Interviewer: The target is a HigA family addiction module antitoxin from Bilophila, possibly one domain of it: MRVRTHPGEILLKEFLKPMYITPHALAIALGVPATSIADIVHQRRAATADTAAQLSRYFGTKPDFWLNLQSAHDISAAERDKAAEL

The starting binder is a nanobody, numbered sequentially along its chain: QVKLEESGGGSVQTGGSLRLTCAASGRTISTLLMGWFRQAPGKEREFVSGINWNGIPLGYADSVKGRFTISRDNAKNTVDLQMNSLKPEDTAIYYCAAWPASVSPARIEDSGYWGQGTQVTVSS

How does it sit?

Designer: These poses and effects on binding are a structure prediction model's educated guesses, not measurements. In CDR3, Ser104, Ala106 and Arg107 engage target Glu14, while Pro105 rests against target Phe15 and Met19. CDR1 and CDR2 cover the target's Arg57 to Gly60 stretch, and framework residues Phe47, Ala61 and Asp62 surround target Tyr20.

Interviewer: What does Thr31Asp + Ala101Gly do?

Designer: It is predicted to be tolerated, leaving the starting design as the current lead. CDR1 position 31 makes no lasting contact either way. Losing the methyl at CDR3 position 101 turns a faint touch on target Gly60 into one on Gly60 and Thr61.

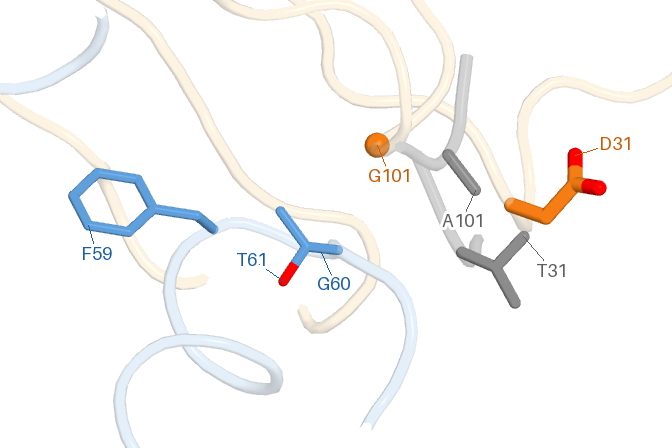
Ala101Gly and Thr31Asp with target Phe59, Gly60 and Thr61; old side chains are gray, new ones orange and target residues blue. Here and below, any dashes link polar atoms that lie close in one sampled model; the text follows the consensus of the predictions, so the two can differ.

Interviewer: And Asn52Phe + Ile56Val + Ser104Arg?

Designer: It comes out about level and is not kept. The pose shifts. In CDR2, Phe52 trades a hydrogen bond to the target's Tyr58 backbone for nonpolar contact with its Ile21, Ala25, Leu26, Ala29 and Tyr58, while Val56 reaches target Ile28 and Ala29. Arg104 lies against target Phe15 but lacks serine's bond to Glu14. Gains and losses may cancel.

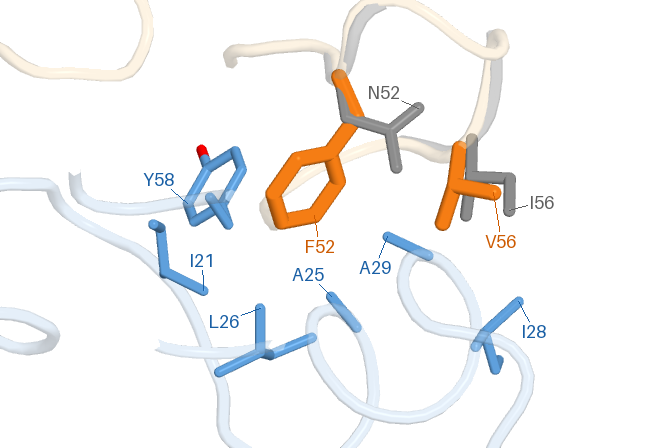
Asn52Phe and Ile56Val with target Ile21, Ala25, Leu26, Ile28, Ala29 and Tyr58, the old binder overlaid on the new pose.

Interviewer: What about Leu58Phe + Ser102Ile + Ser104Gly?

Designer: A predicted loss, with no reliable placement. Leu58 in CDR2 normally nestles against target Met19 and Tyr58, where a ring may fit poorly. Glycine removes the hydroxyl that bonds to target Glu14, while Ser102 has no regular contact to lose. No single mutation can be blamed.

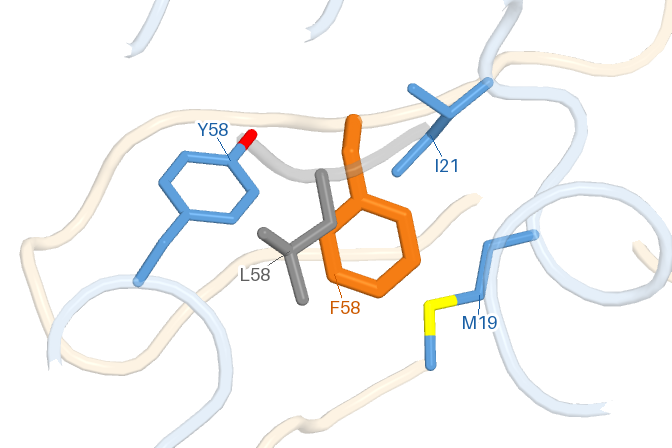
Leu58Phe with target Met19, Ile21 and Tyr58.

Interviewer: Pro105Ser alone?

Designer: That is predicted to be damaging, and the pose becomes uncertain. Proline offers target Phe15 and Met19 a nonpolar ring and stiffens CDR3. A small, polar serine probably does neither job.

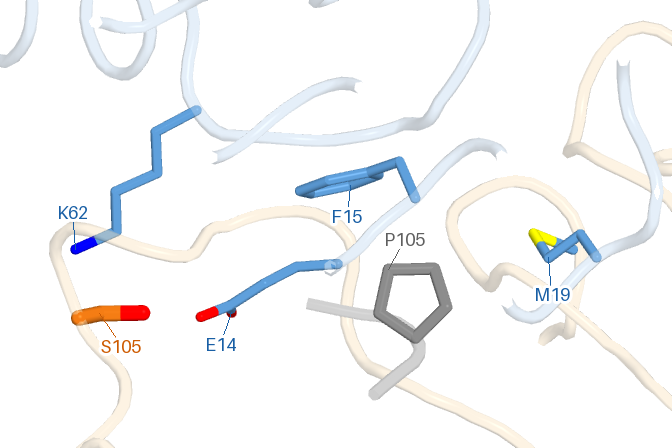
Pro105Ser, overlaid on the earlier pose, with target Glu14, Phe15, Met19 and Lys62.

Interviewer: How does Leu33Phe + Leu58Phe + Ala106Asn fare?

Designer: It comes out behind in the prediction, without a dependable pose. It enlarges Leu33 against target Phe59, Leu58 against target Met19 and Tyr58, and Ala106, which shares a backbone hydrogen bond with target Glu14. Crowding is plausible at any of them.

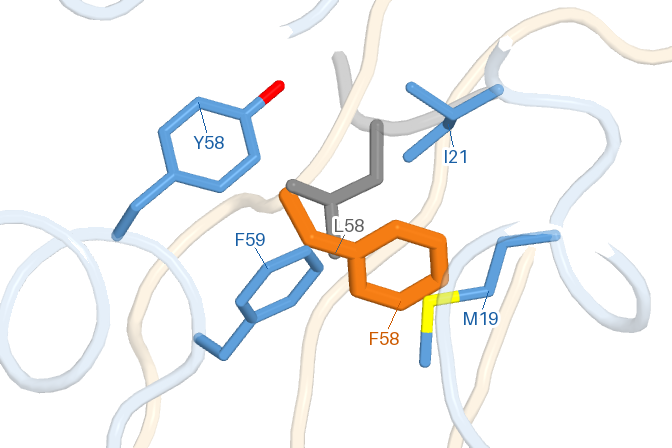
Leu58Phe with target Met19, Ile21, Tyr58 and Phe59.

Interviewer: And Leu33Ile + Leu58Asn + Ala101Trp?

Designer: This is predicted to diminish binding, and the placement is unclear. Isoleucine reshapes the side chain beside target Phe59, asparagine makes a nonpolar contact polar, and tryptophan adds bulk where alanine just brushes target Gly60. Their effects cannot be separated.

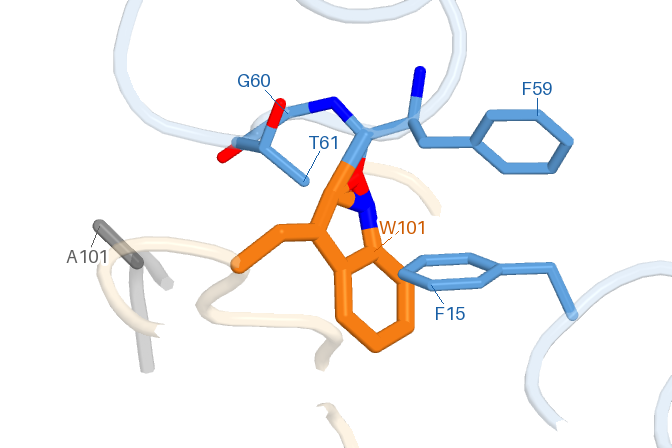
Ala101Trp with target Phe15, Phe59, Gly60 and Thr61.

Interviewer: What happens with Ile56Leu?

Designer: The prediction is essentially unchanged, so the current lead stays. Leucine leans on target Tyr58, which isoleucine only grazes, but the extra contact brings no evident benefit.

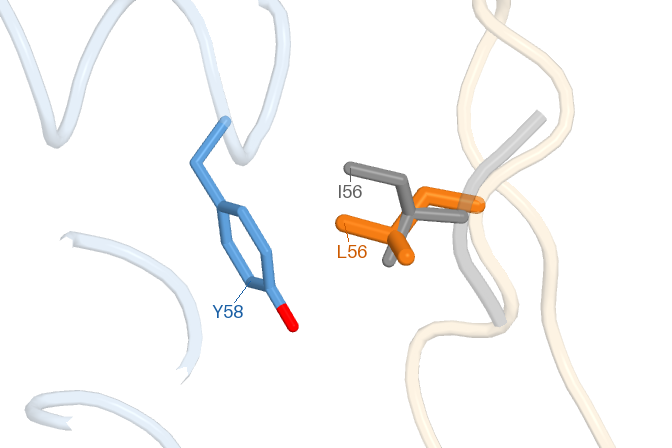
Ile56Leu with target Tyr58.

Interviewer: Asn52Met + Leu58Phe + Ala106Arg?

Designer: A predicted loss, with no trustworthy pose. Methionine cannot reproduce Asn52's bond to the target's Tyr58 backbone, and arginine greatly lengthens the residue beside target Glu14. Every design with Phe58 so far falls behind, though always alongside other mutations.

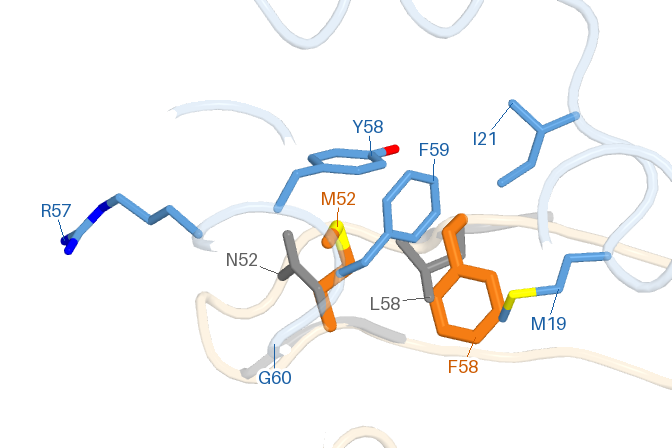
Leu58Phe and Asn52Met, overlaid on the earlier pose, with target Met19, Ile21 and Arg57 to Gly60.

Interviewer: What about Leu33Asp + Ala101Gly + Ser102Glu?

Designer: It is a large predicted gain and becomes the current lead. Glu102 lies against target Thr61 and Phe65, where serine had no lasting contact. Gly101 makes a backbone hydrogen bond with target Gly60, and Pro57's backbone bonds to target Tyr58. Meanwhile Asp33 only skims target Phe59, and Ala106 lets go of target Glu14.

Glycine may let the loop approach closely while glutamate's longer chain extends the interface. Ala101Gly brought no gain alongside Thr31Asp, however, so the credit belongs to the combination.

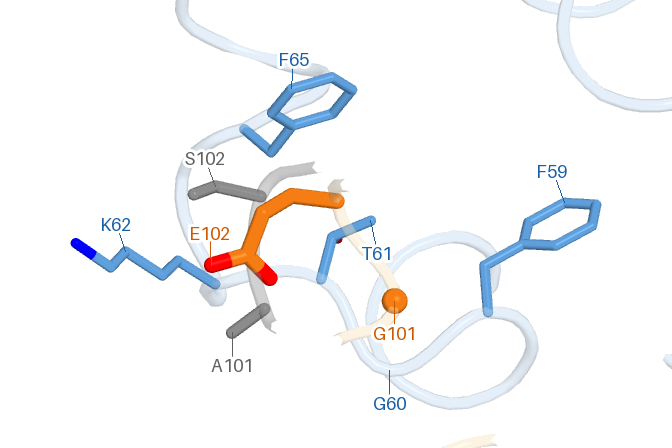
Ser102Glu and Ala101Gly with target Phe59 to Lys62 and Phe65.

Interviewer: From there, what does Glu109Gly do?

Designer: It is predicted to be advantageous and is carried forward. Neither residue at this CDR3 position holds a contact with the target, but Ser104 gains a hydrogen bond to the target's Glu14 backbone and Ala106 meets target Pro18. Perhaps glycine's flexibility helps the loop settle.

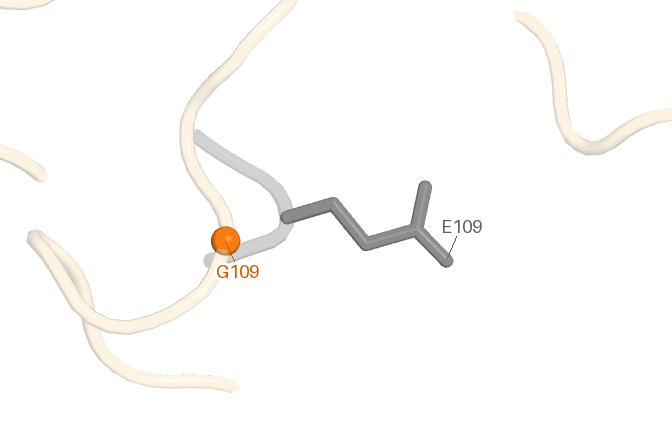
Glu109Gly, with no target residue close enough to draw.

Interviewer: And Trp53Asp + Pro57Ile + Leu58Tyr?

Designer: It comes out far behind in the prediction, with no convincing placement. In the current lead, Trp53 bonds to the target's Arg57 backbone, the backbones of Pro57 and Leu58 bond to target Tyr58, and Leu58 also touches target Met19 and Phe59. Changing all three may unsettle CDR2.

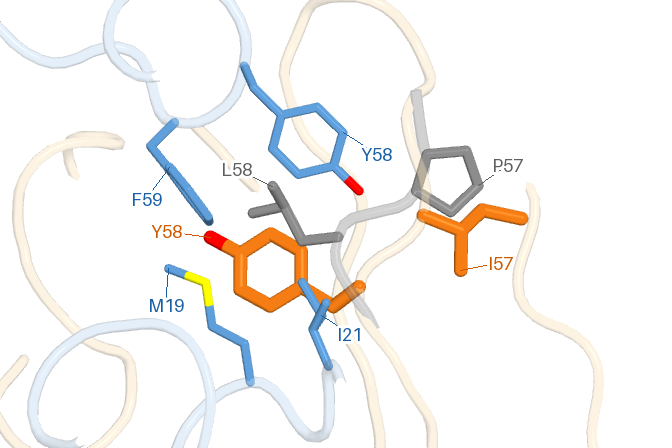
Leu58Tyr and Pro57Ile with target Met19, Ile21, Tyr58 and Phe59.

Interviewer: Pro57Tyr + Ser104Lys?

Designer: This is predicted to diminish binding sharply, and the pose is unresolved. Proline may hold its backbone ready for target Tyr58, and lysine, despite its complementary charge, may be too long to copy serine's bonds to target Glu14. Arginine was tolerated at 104, though in a shifted pose with other mutations, so the cause stays open.

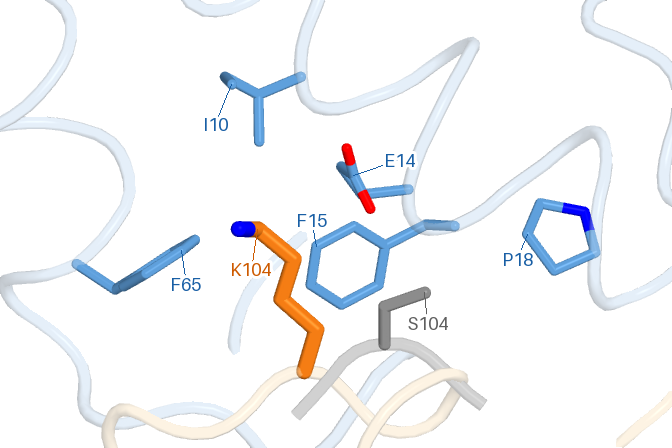
Ser104Lys with target Ile10, Glu14, Phe15, Pro18 and Phe65.

Interviewer: What does Gly101Glu do?

Designer: It is predicted to be very damaging, leaving no credible pose. In the current lead, Gly101 lightly touches target Phe15, Phe59, Gly60 and Thr61. There is probably little room for a long, charged side chain.

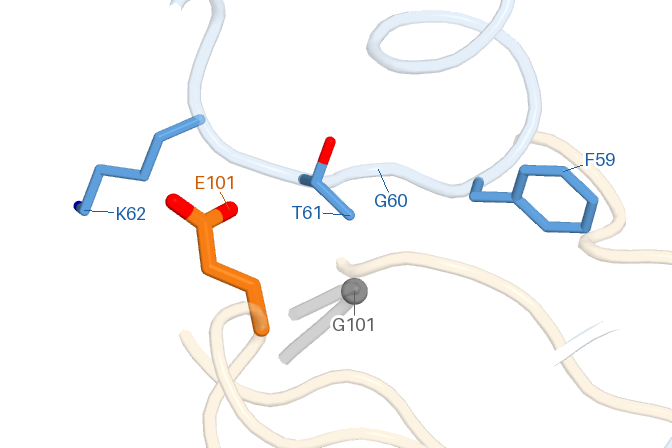
Gly101Glu with target Phe59, Gly60, Thr61 and Lys62.

Interviewer: How does Ile56Leu fare in this background?

Designer: Again it is predicted to be tolerated, and it is not adopted. This time isoleucine's faint touch on target Tyr58 disappears, suggesting that the contact contributes little.

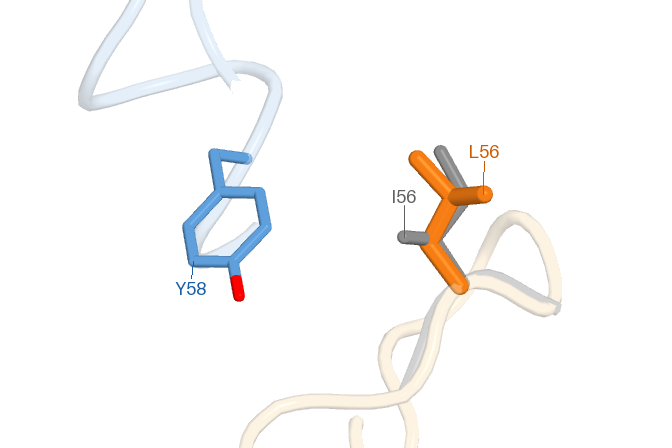
Ile56Leu beside target Tyr58.

Interviewer: And Trp53Ser + Val103Ile?

Designer: The pair is predicted to boost binding and gives the new current lead. Ser53 gives up tryptophan's bond to the target's Arg57 backbone, and Ile103, like valine, only brushes target Phe15. Ile56 settles against target Tyr58, while Leu58 loses its backbone bond there. These contacts do not explain the gain, and neither mutation is tested alone.

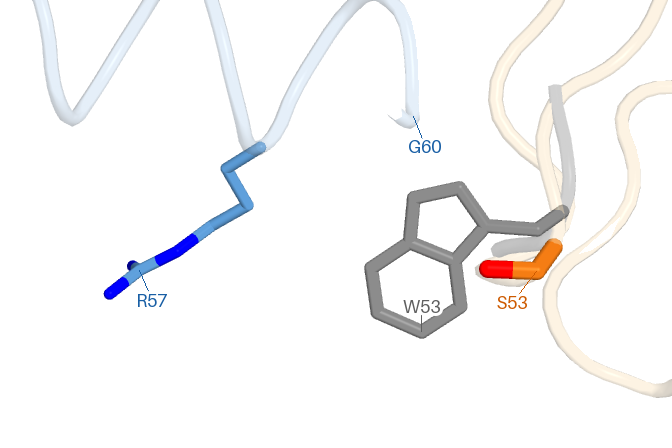
Trp53Ser with target Arg57 and Gly60.

Interviewer: What about Gly101Thr?

Designer: A large predicted loss, with the placement in doubt. Threonine is uncharged and fairly small, but its branched side chain may crowd the target's Phe59 to Thr61 stretch or restrict the loop's backbone. Together with the glutamate result, that points to size or shape more than charge.

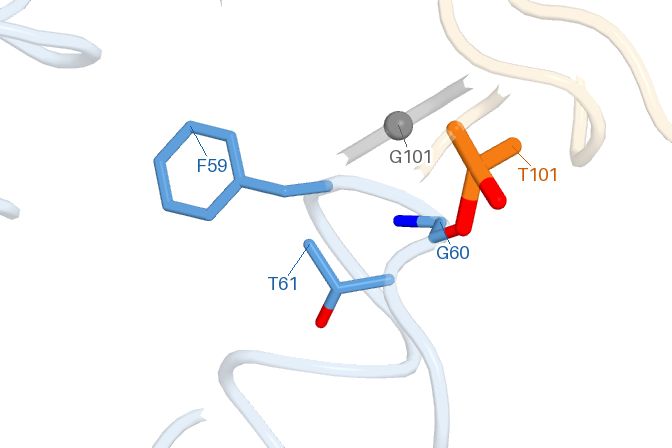
Gly101Thr with target Phe59, Gly60 and Thr61.

Interviewer: And Thr31Asp by itself?

Designer: It is predicted to be neutral, and Thr31 stays. Neither side chain keeps hold of the target, so the added charge probably has little to act on.

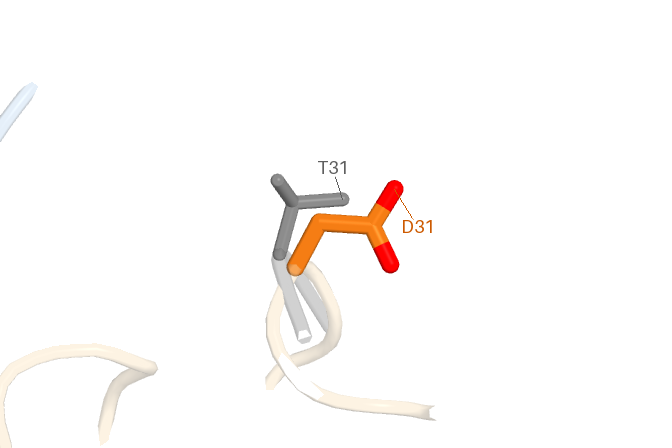
Thr31Asp, with no target residue close enough to draw.

Interviewer: Which design is best overall?

Designer: The one carrying Leu33Asp + Trp53Ser + Ala101Gly + Ser102Glu + Val103Ile + Glu109Gly. It comes out far ahead of the start in the prediction, with moderate confidence in its interface.

Its sequence is: QVKLEESGGGSVQTGGSLRLTCAASGRTISTLDMGWFRQAPGKEREFVSGINSNGIPLGYADSVKGRFTISRDNAKNTVDLQMNSLKPEDTAIYYCAAWPGEISPARIGDSGYWGQGTQVTVSS

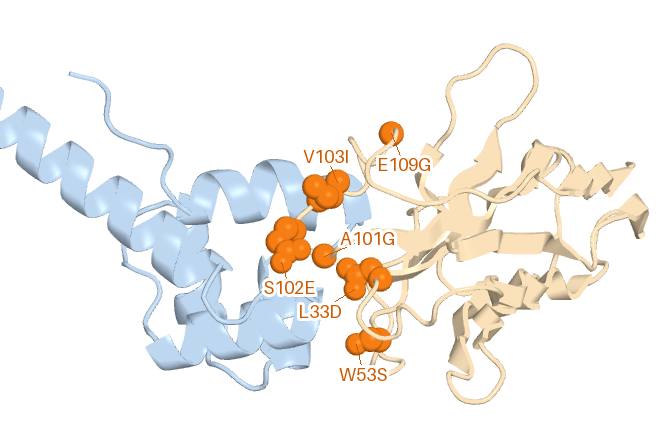
The final complex, with the target pale blue, the binder pale orange and side chains that differ from the start as orange spheres.

Interviewer: What does this target want from a binder?

Designer: In CDR3, the predictions favor Ser104's hydrogen bonding and Arg107's salt bridge at target Glu14, with nonpolar Pro105 and Ala106 against target Met19 and Pro18. They favor glycine at 101 and 109. Glu102, introduced only in combination, reaches target Thr61 and Phe65 and bonds to the target's Lys62 backbone.

In CDR2, Asn52 and the Pro57 backbone supply hydrogen bonds to target Tyr58, while Leu58 offers an aliphatic surface to target Met19, Tyr58 and Phe59. Framework Phe47, Ala61, Asp62 and Lys65 gather around target Tyr20, though none is varied.

The predictions argue most clearly against larger side chains at binder position 101 and serine at 105. Replacing Leu58 or Pro57 also looks risky, but that evidence comes only from combined mutations.